# A nanobody against the MGS-like domain of carbamoyl phosphate synthase

A phenylalanine in a surface loop marks this site on the MGS-like domain of the carbamoyl phosphate synthase large chain from Macrococcus caseolyticus. Near it lie a pair of helical aspartates and a patch of strand residues. The binder is a nanobody (VHH). All structures and outcomes here are computed, so they predict binding and do not measure it.

Target sequence: LQVKDHGTVLITVADKDKAEALGLAKRFHEVGYRIMATSGTAKLLKENDIPVVEVSKIGNEFNLLDVIRDGHVQIVINTMTKGKQIERDGFQIRRDSVDNGVPCLTSLDTARALLEVIESMTFNMNQM

Starting nanobody: QVQLQESGGGLVQAGGSLRLSCAASGSTDDILSQGWYRQAPGKEREFVAGIRSTGKKNYADSVKGRFTISRDNDTVYLQMNSLKPEDTAVYYCAAQLFPGPGSNSSGRYWGQGTQVTVSS

Folding the sequences together gives this model.
Amino acid sequence: LQVKDHGTVLITVADKDKAEALGLAKRFHEVGYRIMATSGTAKLLKENDIPVVEVSKIGNEFNLLDVIRDGHVQIVINTMTKGKQIERDGFQIRRDSVDNGVPCLTSLDTARALLEVIESMTFNMNQM
Amino acid sequence: QVQLQESGGGLVQAGGSLRLSCAASGSTDDILSQGWYRQAPGKEREFVAGIRSTGKKNYADSVKGRFTISRDNDTVYLQMNSLKPEDTAVYYCAAQLFPGPGSNSSGRYWGQGTQVTVSS
């Protein structure tokens, strides 16, 4: 897994995960990451003064797949819940992420573990 | 932050053409996408055409084949051919950037709008 100490994280999470995702987003922002998110998540981040680019859902202009394909995103966090359309969307996101070499994390526990690695890399560079 | 200035609107007969321009100034290096939206009286603002930083273009179904978006440096153009009365609206230029110091928290910027009126 190639881990960078800066970049853009795309966050699209189920409603039940939004509170925990807010905490992770704050930590990503603090280490220098830029954040893109879908409308519900983006609204929460804006309400908490976290800079965020709102991206639309698949099927609309300037959507999740567009930003992955355009090379703007270095990490994807996708925890959307089950449902036929949601499962189809998740498959497209994972496929496009793999095709573009972008890690796609499907749990917040995994996202937290990756963030801890990133934070450690940032700390080690600052000790030089 | 960026400032967007539209020009090129006006009155035109059905079947005619117009070319809209949107000049962007300010901190334009981080533009992710630019495009055009329109709003007819009594209707919601709707997407018309967009161009992403990669050069990829998107069009609303209602304008495909008639409208062409293009970009030259920091200016985006919308060539509108075969205009119809239903194309009558205020056209707004839009840009999406990453939020940063001195920019708004959404990174979304709008021009003031330019009126396009297509008479039959």

Residues are numbered sequentially along each chain, not by an antibody scheme. Every edit is to the nanobody, and each trial is compared with the baseline, the best design up to that point.

In the starting model, the binder's L32 (CDR1), S33 (CDR1) and Q96 (CDR3) meet that phenylalanine, the target's F62. The binder's R52 (CDR2) pairs with the target's D66 and D70, while its F98 (CDR3) lies on the target's T8, R34, M36 and V53.

## The CDR2 edge and the CDR3 loop

What happens with T54S in CDR2? The design is predicted to bind worse. The binder's T54 rests against the target's D70, and with serine the model cannot place the nanobody reliably. Serine keeps the hydroxyl but lacks the methyl group, which may support the packing or the shape of the loop.

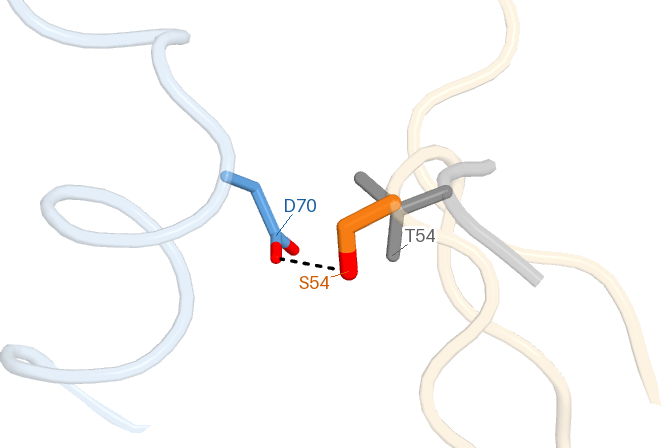
T54S beside the target's D70, with the old side chain in gray, the new one in orange and target residues in blue, as in the other close-ups. In every panel, a dashed line is a polar contact in that particular model; the text counts only contacts that most of the models share.

How does L97V in CDR3 fare? Predicted affinity is lower. The binder's L97 only grazes the target's V53, yet the valine variant has no dependable pose. So light a contact does not explain the result; the shorter, branched side chain may alter how CDR3 folds.

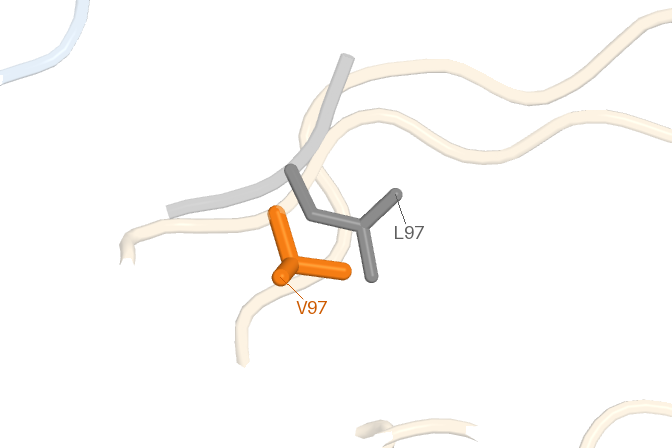
L97V, with no target residue close enough to be drawn.

What do Q96L and S106D do together in CDR3? Predicted binding is greatly improved. The binder's L96 meets the target's V53 and F62 as glutamine did, but offers these nonpolar residues a hydrocarbon surface in place of an amide. The binder's S106 hardly reached the target, whereas D106 lies against the target's K46 and makes a backbone-to-backbone hydrogen bond with its E54, despite their like charges. Elsewhere, the binder's D30 gains a salt bridge to the target's R34, and its R52 settles against the target's F62. Either edit could account for the gain, and both enter the baseline.

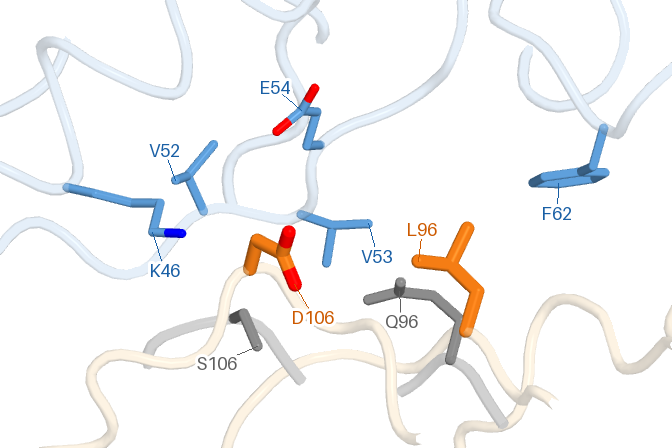
S106D and Q96L with the target's K46, V52, V53, E54 and F62.

What about Y59E in CDR2 combined with F98A in CDR3? Predicted binding is essentially unchanged, so neither is kept. The binder's Y59 just brushed the target's N60, and glutamate finds no lasting partner. Alanine gives up the phenylalanine's hold on the target's T8, R34, M36 and V53, but the binder's P99 now covers R34, M36 and V53. That may compensate, even though the binder's D30 and D106 lose the target's R34 and K46, respectively.

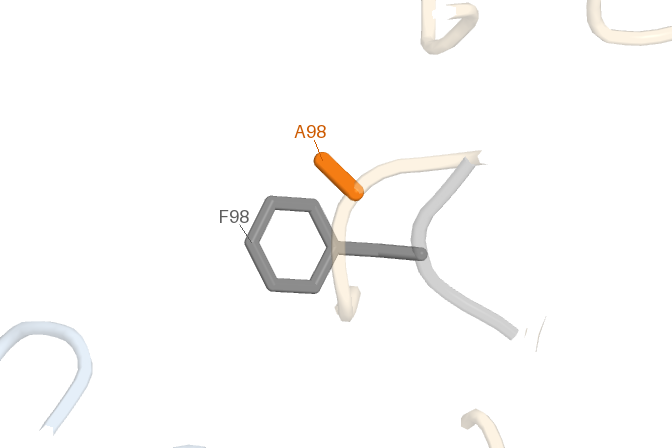
F98A, with the old binder laid onto the new pose and no target residue near enough to draw.

## Around the target's strands and helices

How does CDR1 take D30Y with L32I? The pair is predicted to destabilize the complex and is dropped. The binder's D30 formed a salt bridge with the target's R34, which the uncharged tyrosine scarcely reaches. Isoleucine keeps the leucine's partners, the target's M36, F62 and H72. The lost charge pair is the more visible cause, though isoleucine's different branching could also contribute.

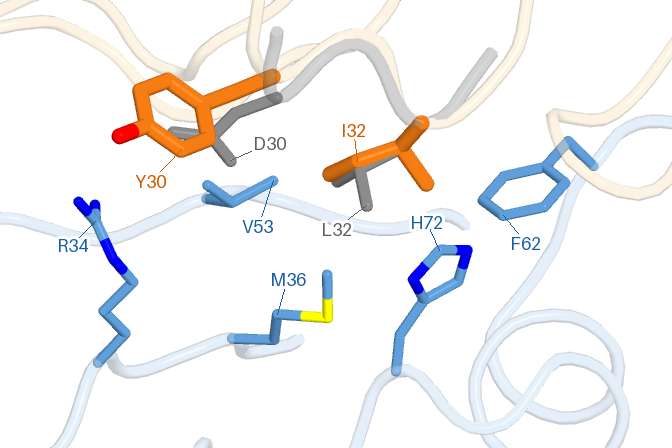
L32I and D30Y with the target's R34, M36, V53, F62 and H72.

What follows from G107W in CDR3? Predicted affinity is much lower. The binder's glycine only skims the target's V52, and tryptophan makes no consistent contact. Meanwhile, the binder's D30, L32 and D106 lose the target's R34, M36 and K46, respectively. Losses this widespread suggest that the bulky ring, or the loss of glycine's backbone freedom, shifts how the nanobody sits.

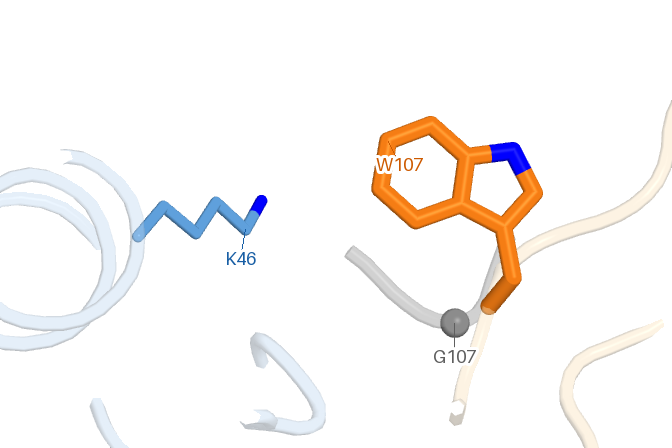
G107W with the target's K46.

What is the effect of Y59H in CDR2? Predicted binding stays about the same, and the baseline stands. The tyrosine's faint contact with the target's N60 disappears, and histidine makes none that persists. As the earlier glutamate also suggested, this position seems to contribute little.

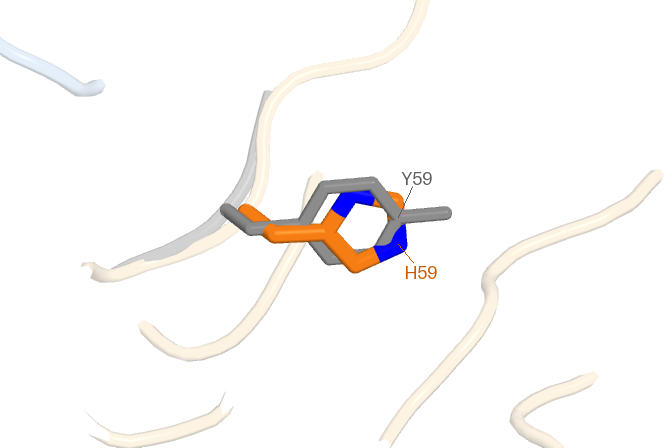
Y59H, with no target residue within drawing range.

What does R52D do in CDR2? The design is predicted to bind far worse. The binder's arginine lies along the target's F62 and D66 and forms salt bridges with D66 and D70. With aspartate, no trustworthy pose emerges. A short, negative side chain would probably forfeit the packing and repel both acids.

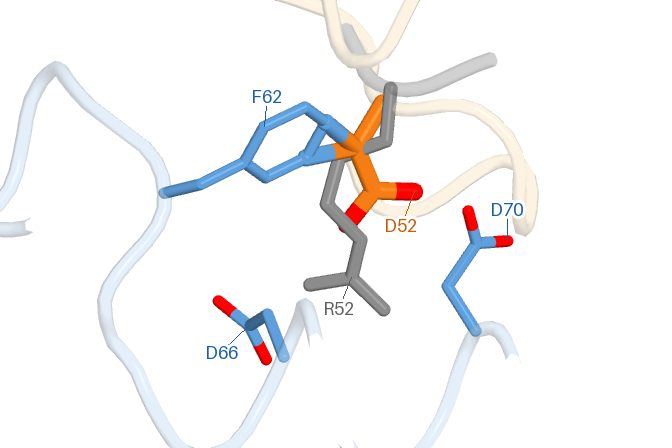
R52D with the target's F62, D66 and D70.

How does F98L in CDR3 compare? Predicted affinity is higher, and the edit joins the baseline. Leucine keeps the target's R34 and M36 while releasing its T8 and V53. The binder's P99 now packs against V53 and makes a backbone hydrogen bond to R34. The gain comes although the binder's D30 loses its salt bridge and its D106 loses the target's K46 and E54. Leucine may let the loop settle more closely while still covering M36, which alanine did not do.

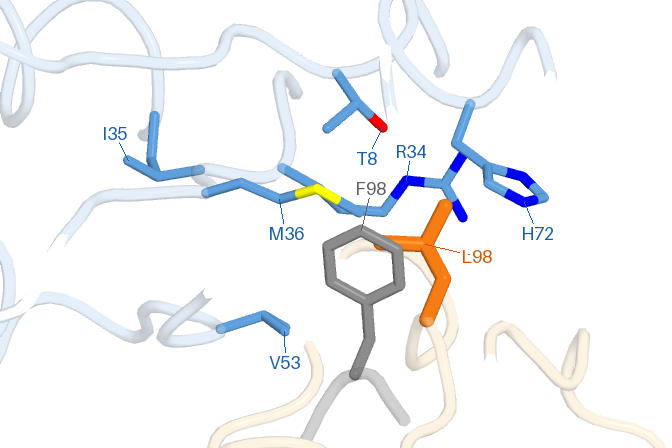
F98L with the target's T8, R34, I35, M36, V53 and H72.

## Around the target's F62 loop

What comes of S33F in CDR1 with R52T in CDR2? Predicted binding is reduced, so the baseline holds. The binder's F33 contacts the target's F62, as serine did. Threonine at 52 also touches F62 but loses the salt bridges to the target's D66 and D70. Other binder residues step in: K56 pairs with D66, T54 hydrogen-bonds to D70, and R108 bonds to the backbone of the target's E54. These apparently do not replace the arginine, although the trial cannot separate the two edits.

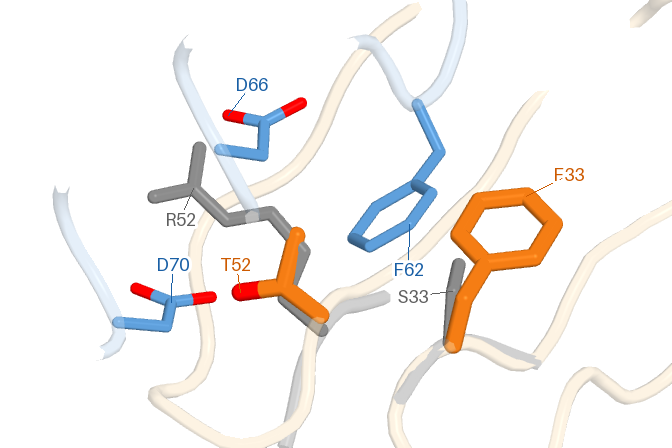
R52T and S33F with the target's F62, D66 and D70.

And S33F in CDR1 with G100S and R108D in CDR3? This combination is predicted to stabilize the complex, and all three edits are carried forward. The binder's F33 now spans the target's I58 and F62, a nonpolar pairing suited to its ring. The binder's R108 had no stable partner, but D108 lies against the target's K57, where negative charge is a natural match. The binder's S100 loses glycine's marginal contact with the target's R34.

The target's I58 also gains packing from the binder's L96 and a backbone hydrogen bond from its framework Y37. The binder's D30 regains the target's R34, while its F47 leaves the target's N60. No edit can be credited alone, but the result points to R52T as the likelier liability in the previous trial.

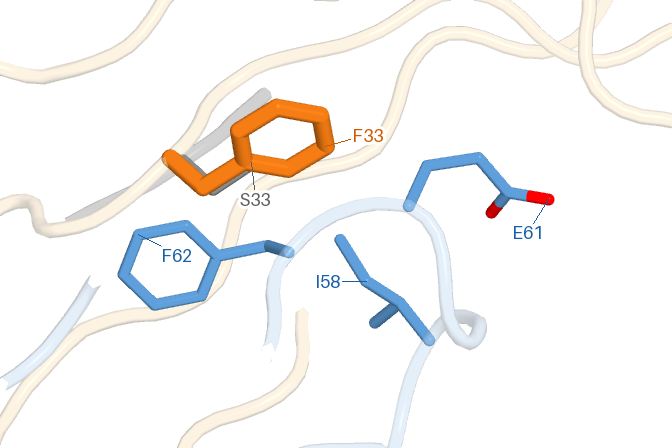
S33F with the target's I58, E61 and F62.

What does L96K bring to CDR3? Predicted affinity falls sharply. The binder's leucine sits among the target's V53, I58 and F62. Lysine keeps V53 and F62 and hydrogen-bonds to the backbone of the target's E54, but lets go of I58. The binder's Y37, D30 and L98 also lose the target's I58, R34 and T8, respectively. A charge in this nonpolar cluster probably costs more than the new bond repays.

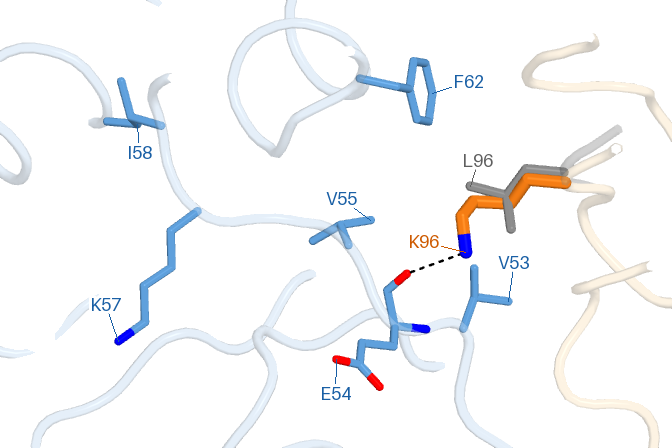
L96K with the target's V53, E54, V55, K57, I58 and F62.

How do L32I, R52T and D108K fare, one in each CDR? The variant is predicted to bind much worse. The binder's I32 loses the target's M36, its T52 loses D66 and D70, and its K108 leaves K57, plausibly through repulsion. The binder's K56 and T54 again take up the two aspartates, but K56 also comes near the target's like-charged R69. The binder's F33 and Y37 lose the target's I58, and the salt bridge from its D30 breaks. Any or all of the edits could be responsible.

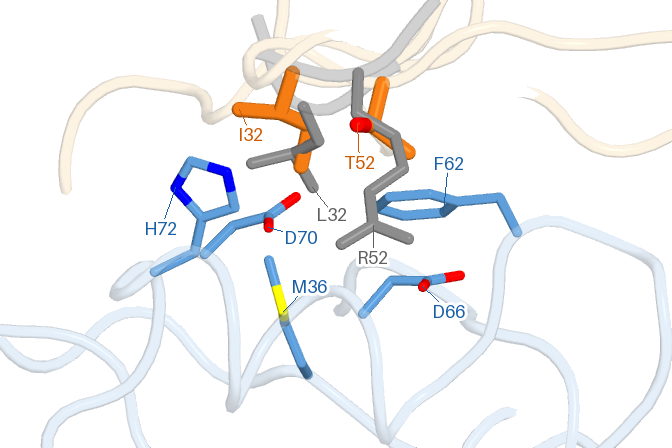
L32I and R52T with the target's M36, F62, D66, D70 and H72.

## The rim near the target's D70 and H72

What happens when CDR2 takes T54G and N58Y? Predicted binding is greatly reduced. In the baseline, the binder's T54 leans on the target's D70, and its N58 hydrogen-bonds to the backbone of the target's E61. The variant cannot be positioned with confidence, so any explanation is tentative: glycine may loosen the loop, and tyrosine may be too large to make asparagine's bond.

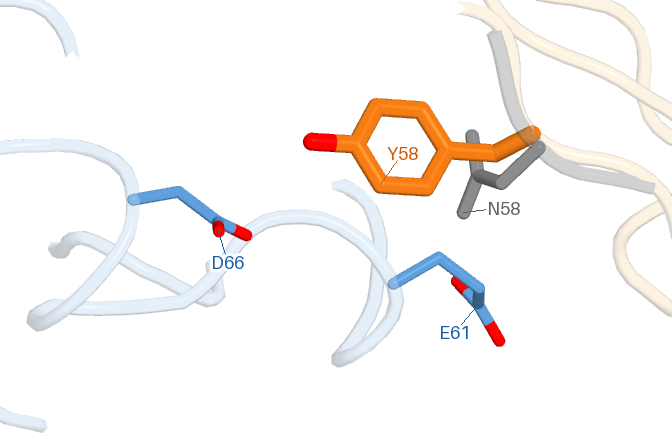
N58Y with the target's E61 and D66, the variant laid onto the earlier design's pose.

What about I31Y in CDR1? Predicted affinity is about level, and the edit is not adopted. Isoleucine and tyrosine both merely brush the target's H72, so the ring apparently finds room but little to hold.

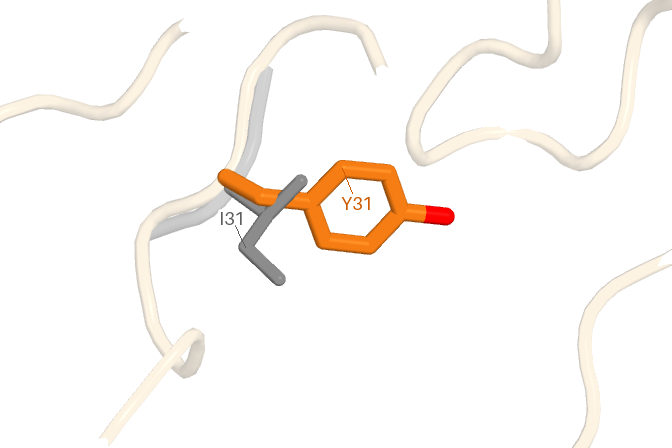
I31Y, with no target residue near enough to be shown.

What results from T54R in CDR2 with L98H in CDR3? The design is predicted to bind worse, and the baseline remains. The binder's R54 still lies against the target's D70 and adds a hydrogen bond to its backbone, but no salt bridge. In the current baseline, the binder's L98 covers the target's T8, R34, M36 and V53 and makes a backbone hydrogen bond to R34. Histidine retains only the packing on R34 and M36, and a new contact between the binder's D108 and the target's I58 evidently does not compensate. The polar ring may suit this patch poorly, though neither edit is isolated.

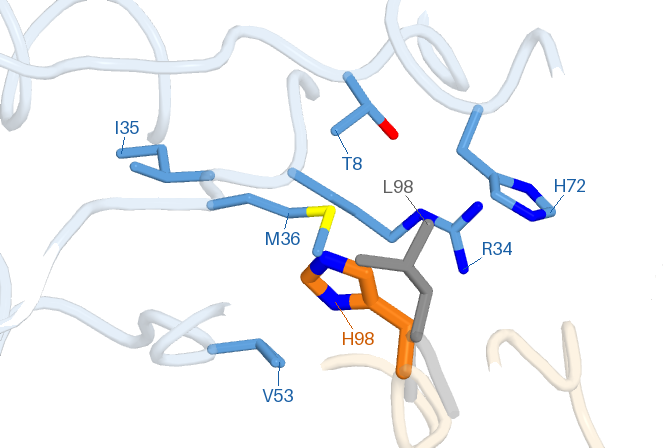
L98H with the target's T8, R34, I35, M36, V53 and H72.

## The whole interface

The best design carries S33F, Q96L, F98L, G100S, S106D and R108D. It is predicted to bind far better than the start, and its interface is modelled with confidence.

Final nanobody: QVQLQESGGGLVQAGGSLRLSCAASGSTDDILFQGWYRQAPGKEREFVAGIRSTGKKNYADSVKGRFTISRDNDTVYLQMNSLKPEDTAVYYCAALLLPSPGSNSDGDYWGQGTQVTVSS

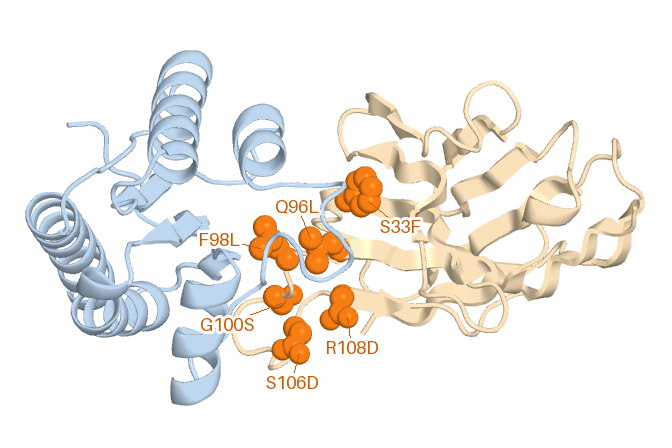
The final complex, with the target in pale blue, the binder in pale orange and side chains that differ from the start as orange spheres.

The predictions favor a nonpolar center. The binder's L96 and F33 cover the target's I58 and F62, with L96 also reaching V53, while the binder's L32 and L98 share the target's M36. Leucine beats phenylalanine at 98, and at 96 it does far better than lysine.

Around that center, the predictions favor complementary charges. The binder's R52 faces the target's D66 and D70, and its D30 pairs with the target's R34. In the final model, the binder's D106 forms salt bridges with the target's K46 and K57, and its D108 also lies against K57. Support for these binder aspartates comes only from combined edits.

The predictions also favor keeping the binder's T54, L97 and G107, and perhaps N58, while positions 31 and 59 tolerate the changes tried. They argue against a positive charge at 96, an acid at 52 and bulk at 107.